# Fitting a minibinder to the strands of anhydro-N-acetylmuramic acid kinase

A surface built largely from β-strands poses a mixed chemical problem. Its nonpolar side chains favor burial, while its backbone and charged groups need partners to replace any water a binder displaces. Here that surface belongs to anhydro-N-acetylmuramic acid kinase from Gammaproteobacteria, and the sequence may cover just one domain.

Target sequence: MPRPFFMPAMNTTADADAPLYLGLMSGTSADGIDAALVQFPSSGGCRFVHGLTARWEPVLRARLVALGEGGPLDSLEELGELDARIAINFAEAANQLLAEAGVDRSQVRAIGS

Starting minibinder: QNIGFQLAEFLRFKGYSEEEIIKFAFKLGIKLAKKGFELELENEKDGSVRVIVFDKENKEYEFNSKDYKSYDEMFEEILKSL

Predicted structure:
């Protein structure tokens, strides 16, 4: 049964085929990773389809909190390692979002930067 | 490899330029998604933001930023209404 909550006065056609975009945003270092699936219908506007907040890996989180509170960075090597771990945690958040939404990665049109 | 992007950049590209609006949209969208609800944002010609919430039974609730003192107040009022 089609669900009119995507379509009422905004769109008279099913917009299930509109491209999905996956967005990631980190708030403060303690809050985790916000992840959302969105669409931009041809009628205009922005539609949030699904979202969640994923937790940081605990060891990484503790380190990020310490740095955010003014703690020193131990080395350039640590900076590189943190960057890699952050990227892994972001990818895991994106995968968790896709799994929860029942959305295959191929359905997502990413706009890389 | 990179399947994600910064939603803030994309919302700015679509005309939602205030950081407060972007944070509002993310926080509200995630909160509503936990209830199985959906969120739509639209820019109005007068510069206000119209927010449409769809519940699990496809009922619409409409809100406009011009009716509130702040996005924080709007956020709280939307959640109280649902």
């Amino acid at each position: 049964m089609p669900r009119p909550f995507f379509m009422p006065a905004m769109n008279t056609t099913a917009d299930a085929d509109a491209p999905l975009y996956l967005g990631l945003m980190s708030g403060t270092s303690a809050d985790g990773i916000d992840a959302a699936l969105v669409q931009f219908p041809s009628s205009g506007g922005c539609r949030f389809v699904h979202g969640l907040t994923a937790r940081w890996e605990p060891v990484l989180r503790a380190r990020l909190v310490a740095l955010g509170e003014g703690g020193p960075l131990d080395s350039l090597e640590e900076l590189g390692e943190l960057d890699a771990r952050i990227a892994i945690n972001f990818a895991e958040a994106a995968n968790q979002l896709l799994a929860e939404a029942g959305v295959d990665r191929s359905q997502v049109r990413a706009i890389g930067s | 490899q990179n399947i994600g992007f910064q939603l803030a950049e994309f919302l700015r590209f679509k005309g939602y330029s205030e950081e407060e609006i972007i944070k509002f949209a993310f926080k509200l969208g995630i909160k509503l998604a936990k209830k199985g609800f959906e969120l739509e944002l639209e820019n109005e010609k007068d510069g206000s933001v119209r927010v449409i919430v769809f519940d699990k039974e496809n009922k619409e609730y409409e809100f406009n930023s011009k009716d509130y003192k702040s996005y924080d107040e709007m956020f709280e009022e939307i959640l109280k209404s649902l």

Nothing here rests on a binding measurement; every structure and effect is predicted.

In the 82-residue starting binder, the first helix sets L7 against target V38 and F48, and F10 against target F40. The second helix presents F26, I30 and A33. On the first strand, binder L39 and L41 form backbone hydrogen bonds with target F48 and C46. Each candidate makes one or more swaps in the best design so far and is compared with it.

## N58G

The N58G variant is predicted to keep its affinity. Binder N58, on the third strand, has no steady target contact, and glycine only grazes target F5. The pose shifts and binder L11 reaches target F40, with no clear benefit. The starting design stays.

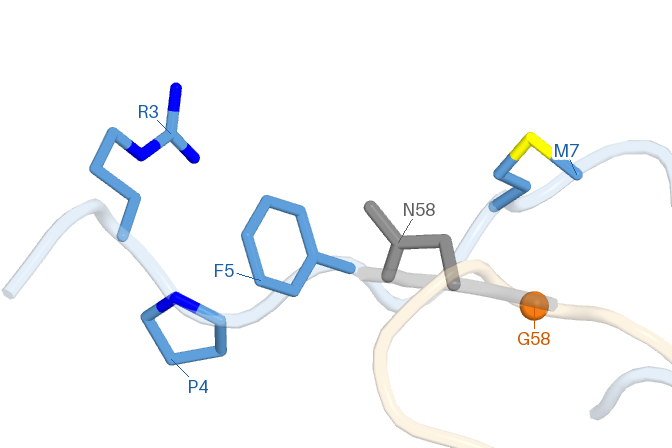
N58G near target R3, P4, F5 and M7, with the old side chain gray, the new one orange and target residues blue. In every panel, a dashed line is a polar contact in that particular model; the text goes by what most predictions agree on, which may be fewer bonds.

## L7Y, A25R, F26L and F54L

This candidate is computed to bind worse than the best design so far and is dropped. Originally, binder L7 meets target V38 and F48, A25 brushes F48, F26 covers G23, L24, M25 and D34, and F54 rests on P8. The candidate has no reliable placement on the target. Polar groups at nonpolar contacts could be costly, but no single swap can be blamed.

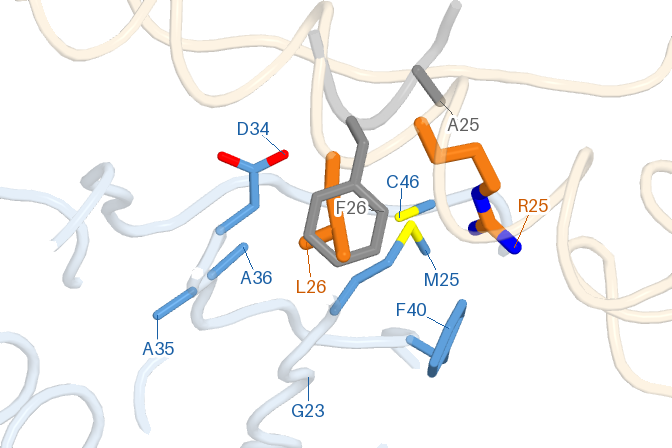
F26L and A25R with target G23, M25, D34, A36 and F40.

## I30V, E38H, E40D and R50F

With these swaps, binding is expected to decrease, so none is kept. Binder I30 lies against target D34, G51 and L52, whereas E38 and E40 only skim the region around target R47, and R50 has no steady partner. Valine may fill the space less well than isoleucine, though the candidate's uncertain pose leaves that a guess.

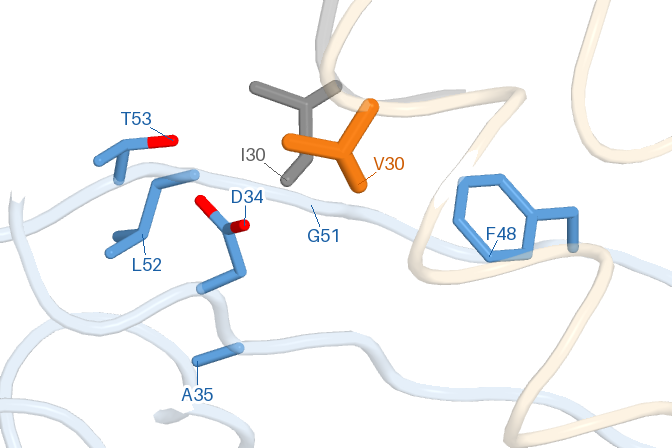
I30V beside target D34, G51 and L52.

## L41R and F54W

The L41R, F54W variant loses predicted affinity and is set aside. Binder L41 bonds through its backbone to target C46, and F54 touches target P8. Arginine has the same backbone groups, so the charge or bulk of the new side chains may be the trouble. No dependable pose emerges to check this.

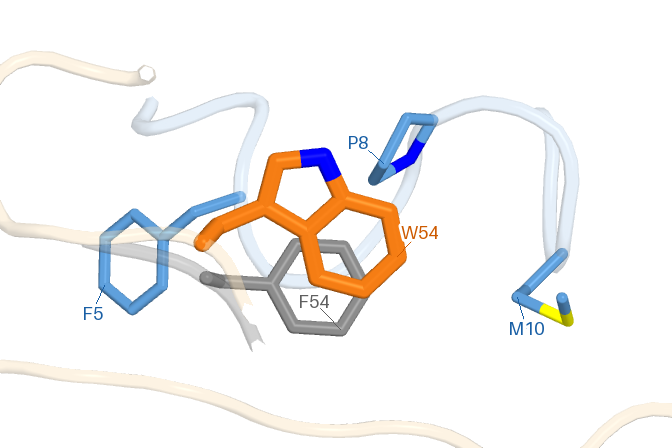
F54W near target F5, P8 and M10, with the variant laid onto the earlier design's pose.

## F5W and I30Y

Modelled binding is worse for this pair, which is discarded. Binder F5, in the opening loop, lightly touches target L22 and I111, while I30 sits against target D34, G51 and L52. Both swaps add bulk and a polar group, and the binder's position becomes uncertain.

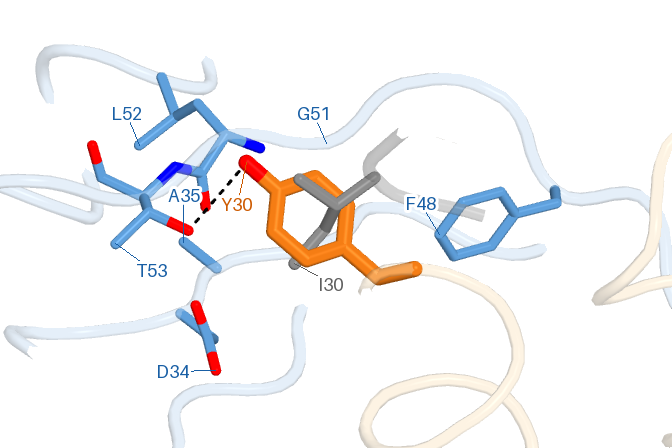
I30Y with target D34, F48, G51 and L52.

## I30F

With I30F alone, binding is expected to weaken, and the starting design remains the best so far. Isoleucine's contacts with target D34, G51 and L52 give way to a complex that cannot be placed with confidence. Both side chains are nonpolar, so shape is the likely issue: a broad, rigid ring may not fit where a compact branch does.

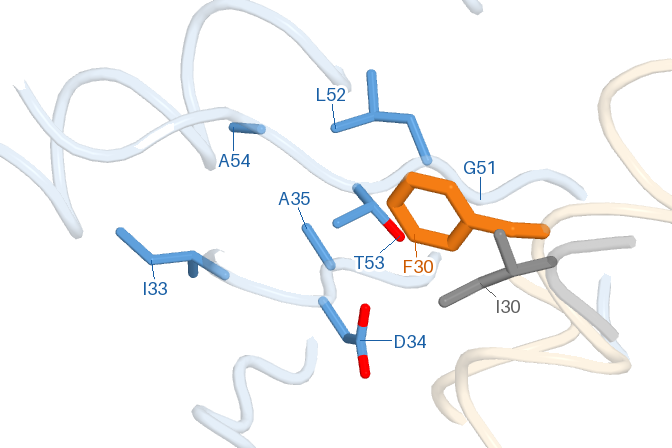
I30F near target D34, G51 and L52, with the variant superposed on the earlier design's pose.

## F26S, L39K, E40D and N58M

This variant is predicted to lose affinity and is not kept. Serine removes the binder ring covering target G23, L24 and M25, and lysine puts a charge where binder L39 lies against target F48. Binder E40 and N58 have little target contact to lose. Reduced nonpolar burial is a plausible cause, but there is no trustworthy pose to inspect.

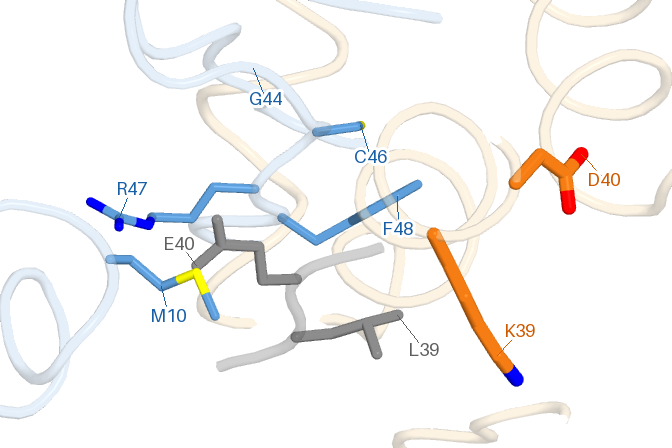
E40D and L39K near target C46, R47 and F48, with the variant laid onto the earlier design's pose.

## A25F

Against the best design so far, A25F is predicted to bind far better. Alanine on the binder's second helix hardly reaches target F48, whereas phenylalanine contacts V38, C46, R47 and F48. The ring probably fills an underused, largely nonpolar space. As the pose shifts, binder L11 meets target F40, and binder K27 forms a salt bridge with target D34. This swap is carried forward.

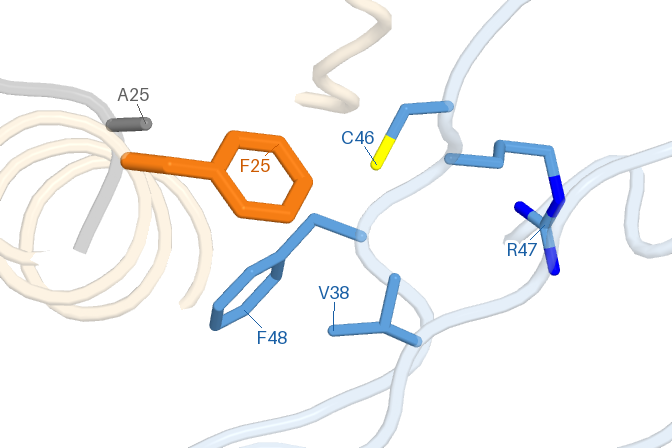
A25F among target V38, C46, R47 and F48.

## F26M

With F26M, binding is expected to fall sharply, so phenylalanine stays. Its ring touches target G23, M25 and A36, while methionine leaves G23 and adds D34 and A35. The binder moves: I3 and Q6 reach target Y21, F10 reaches target G45, and L11 loses target F40. These mixed changes do not clearly explain so large a drop.

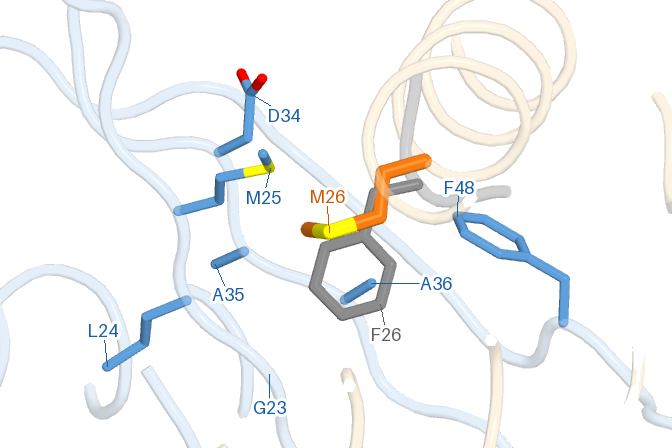
F26M with target G23, M25, D34, A35 and A36.

## I30N and A33I

This variant suffers a large predicted loss of affinity and is dropped. Binder N30 keeps target G51 and L52 and hydrogen-bonds to the L52 backbone, but loses D34. Binder I33 presses against target F48 and H50, where alanine only grazed F48. The shifted pose also brings binder L7 to target L22 and binder F10 to target I111. Burying an amide, crowding from isoleucine, or both may outweigh the added contacts.

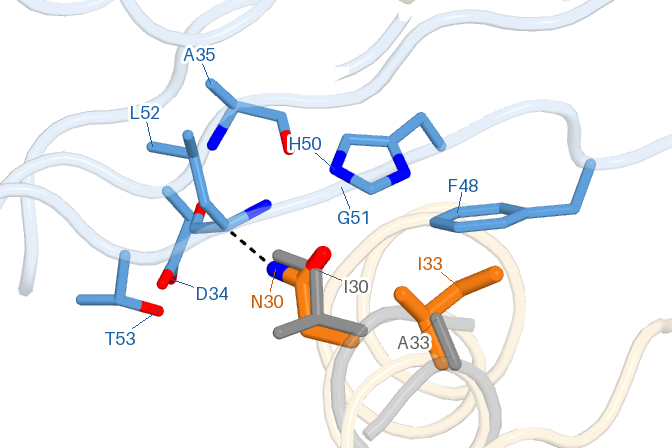
I30N and A33I beside target D34, F48, H50, G51 and L52.

## Q1H, F10I, K14R and E18D

Computed binding is better for this candidate, and all four swaps are carried forward. On the binder's first helix, I10 keeps phenylalanine's contact with target F40 and adds Y21. R14 also reaches target F40, where lysine had no steady partner. Arginine's flat, charged tip suits aromatic neighbors, so these two swaps are the likelier contributors, though neither is isolated. Binder positions 1 and 18 make no steady contact before or after.

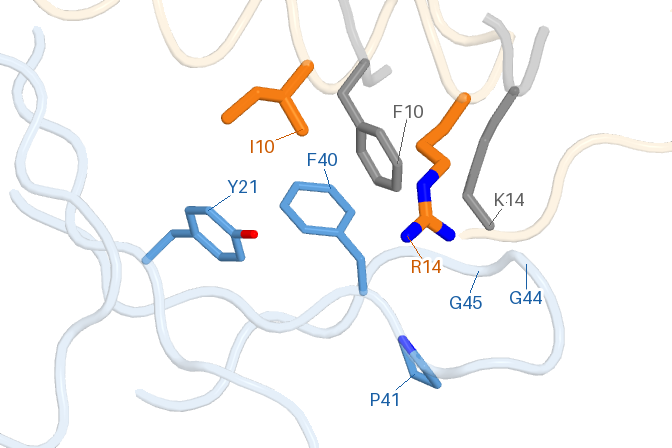
F10I and K14R with target Y21 and F40.

## I22A and F26M

With I22A and F26M together, binding is expected to increase, and both are kept. Binder I22 has no steady contact, and alanine just brushes target M25. Binder M26 gives up target G23 but adds L24 and A35 while holding M25, D34 and A36. The pose shifts so that binder F5 forms backbone hydrogen bonds with target L22 and L24, and binder I3 meets target R105. Binder F25 loses target V38, and binder F54 loses target R47.

F26M alone fared much worse earlier. The smaller residue at binder position 22, the previous candidate's swaps, or both may allow the new arrangement.

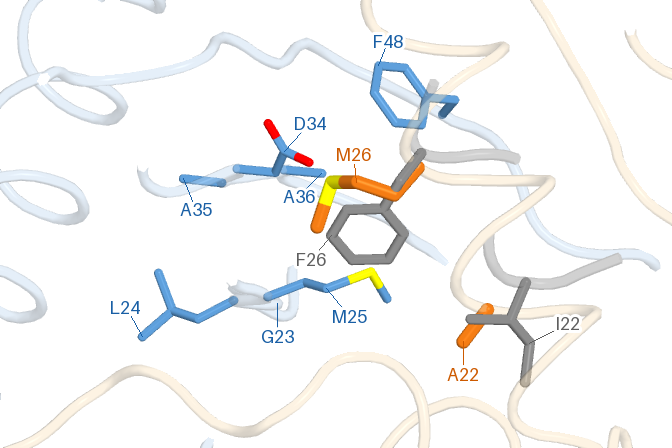
F26M and I22A near target L24, M25, D34, A35 and A36.

## Q6W and I30F

The Q6W, I30F variant loses predicted affinity and is discarded. Binder Q6 skims target L24, M25 and F90, whereas tryptophan lies against G112. Binder F30 keeps isoleucine's partners and adds target A35, A36 and F48. Binder L11 and F25 gain contacts too, but the shifted pose breaks the F5 backbone bonds and pulls I3 from target R105. The added bulk may cost more in alignment than it earns in burial.

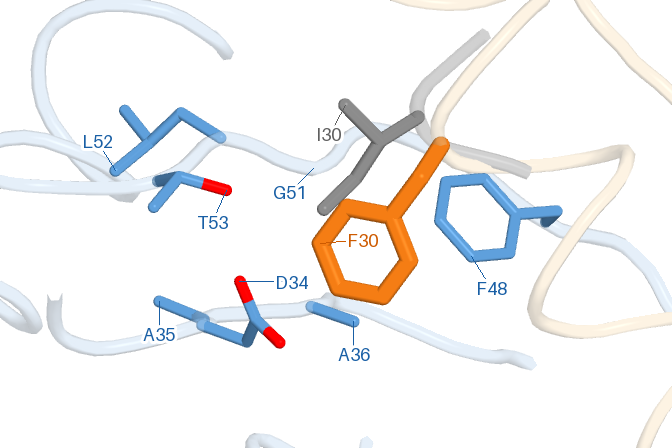
I30F with target D34, A35, A36, F48, G51 and L52.

## I3Y and F5I

Modelled binding is about equivalent, so neither swap is adopted. Binder Y3 keeps the contact with target R105, adds a hydrogen bond to it and reaches A94. Binder I5 retains target I111 and the backbone bond to L24, but loses A110 and the bond to L22. Gains and losses may cancel.

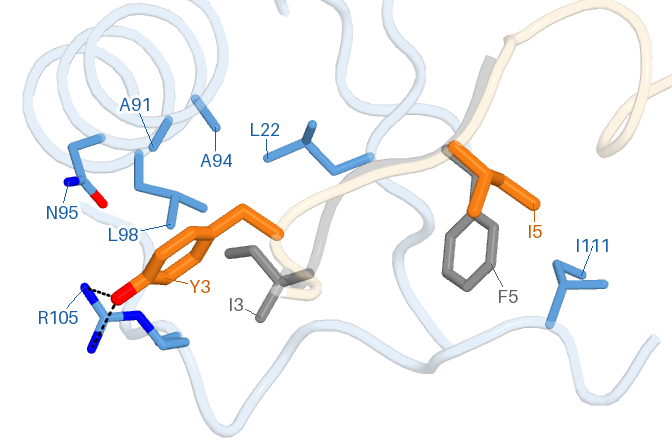
I3Y and F5I near target L22, A94, R105 and I111.

## S17P, A33N and E60R

With these swaps, binding is expected to rise, and all three are carried forward. Binder A33 only grazes target F48, H50 and G51. Asparagine settles against F48 and H50 and hydrogen-bonds to H50 and the G51 backbone, so its small amide seems well matched to this partly polar spot. Binder positions 17 and 60 have no steady target contact in either form. That makes A33N the likeliest contributor, although indirect effects remain possible.

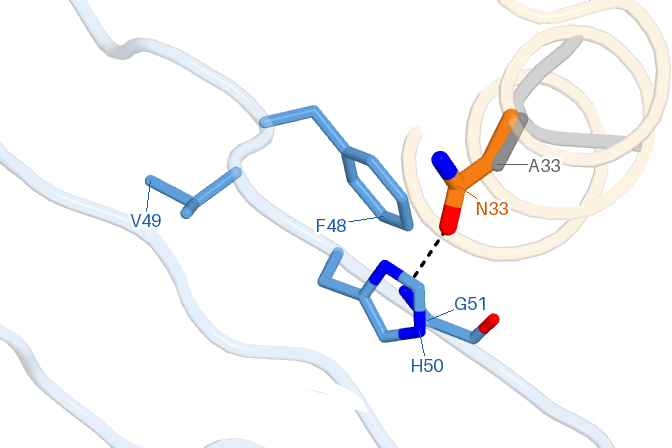
A33N beside target F48, H50 and G51.

## F13Y and E42R

This variant is predicted to keep its affinity, and the best design so far stands. Binder Y13 touches target I111 and G112 just as phenylalanine does, with no new bond from its hydroxyl. Binder R42 lies closer against target G45 than glutamate does, but forms no salt bridge with the target.

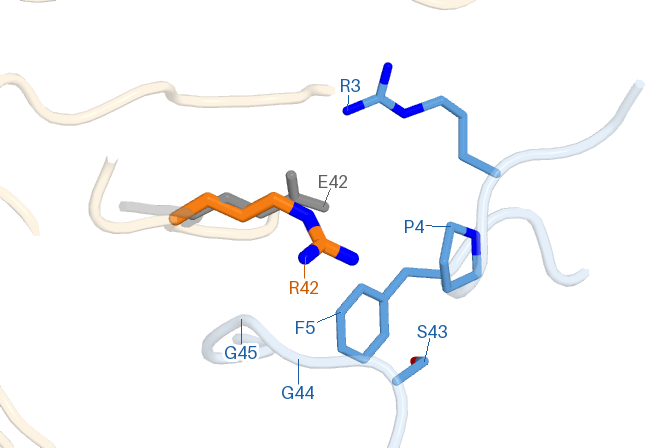
E42R near target S43, G44 and G45.

## K23F

Computed binding is essentially unchanged with K23F, so lysine stays. Either side chain at this position on the binder's second helix rests against target M25, and binder I3 now also reaches target L98. Lysine's hydrocarbon stem may already supply the useful nonpolar contact.

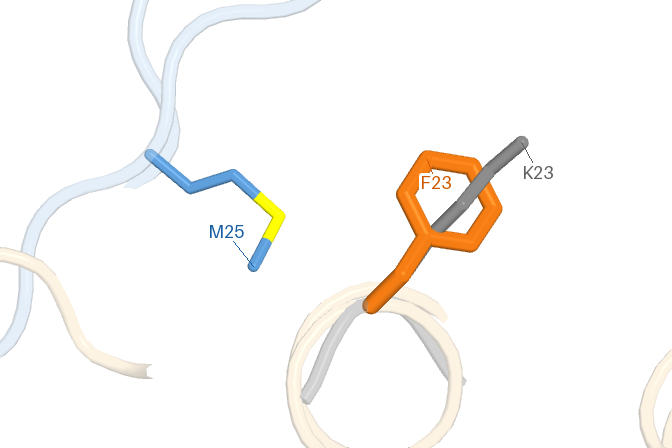
K23F beside target M25.

## Q6F, I10V and L41S

With this set, binding is expected to drop steeply, and it is rejected. Binder F6 trades glutamine's light contacts for target A110, I111 and G112. Binder V10 keeps target Y21 and F40 but loses I111, while S41 preserves the backbone bond to target C46.

In the shifted pose, binder M26 gains target G23, but I3 leaves target R105, and the backbone bonds from binder F5 to target L22 and binder L7 to target L24 are lost. As with Q6W, an aromatic ring may displace the opening loop, though the other swaps could share the blame.

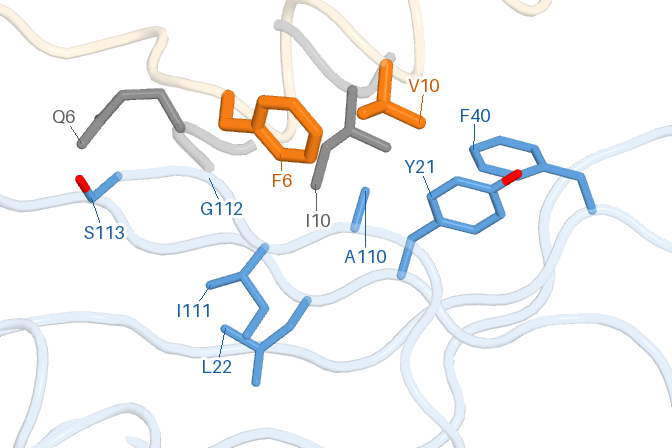
I10V and Q6F with target Y21, F40, A110, I111 and G112.

## K23W and N58D

This variant holds its predicted affinity and is not adopted. Binder W23 extends lysine's contact with target M25 to G27, and binder D58 brushes target M1 and R3, where asparagine had no steady partner. Binder F25 and K27 add contacts, and binder E40 forms a salt bridge with target R47. Why these additions bring no clear benefit is not evident.

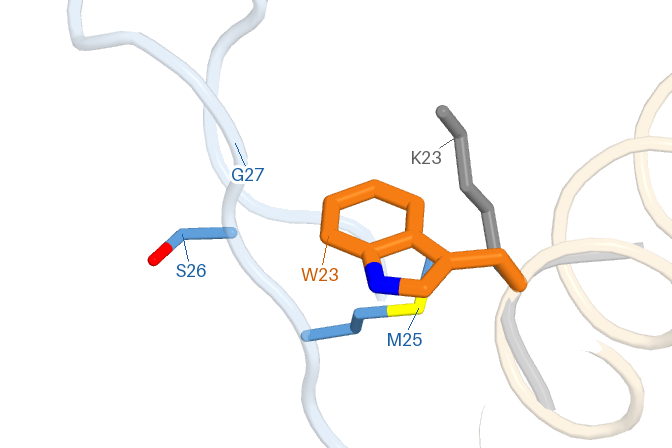
K23W near target M25, S26 and G27.

## The best design

The best design carries Q1H, F10I, K14R, S17P, E18D, I22A, A25F, F26M, A33N and E60R. It is predicted to bind far better than the start, with a confidently modelled interface.

Final sequence: HNIGFQLAEILRFRGYPDEEIAKFFMKLGIKLNKKGFELELENEKDGSVRVIVFDKENKRYEFNSKDYKSYDEMFEEILKSL

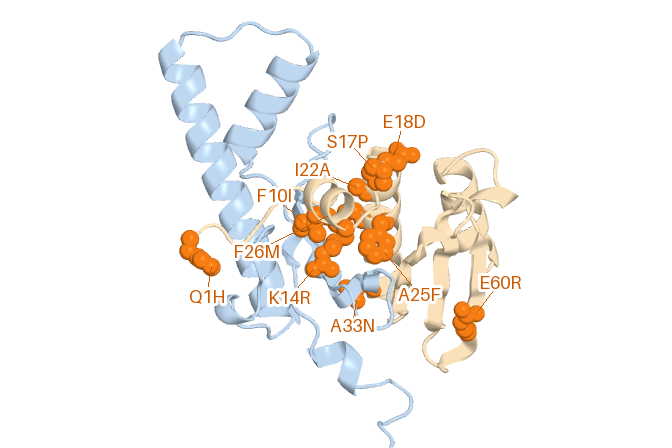
The whole final complex, with the target pale blue, the binder pale orange and side chains that differ from the start as orange spheres.

## What this target wants

The predictions favor backbone pairing in two places: binder L39 and L41 with target F48 and C46, and binder F5 and L7 with target L22 and L24.

On the binder's second helix, they favor phenylalanine at 25 against target C46 and F48, the clearest single gain. They also favor compact isoleucine at 30, a positive charge at 27 for target D34, and a small amide at 33 for target H50 and G51. Methionine at 26 is favored only in the later design that includes A22.

On the first helix, nonpolar L7, I10, L11 and F13 cover target V38, Y21, F40 and I111, while R14 lies against F40 and hydrogen-bonds to Y21. Binder positions 23 and 58 appear tolerant, with little to gain from the swaps tried.

The predictions argue against aromatic bulk at binder position 30 and, less directly, at 6. Extra contacts are a poor trade when they come with a shift that pulls the binder's opening loop off the target strand.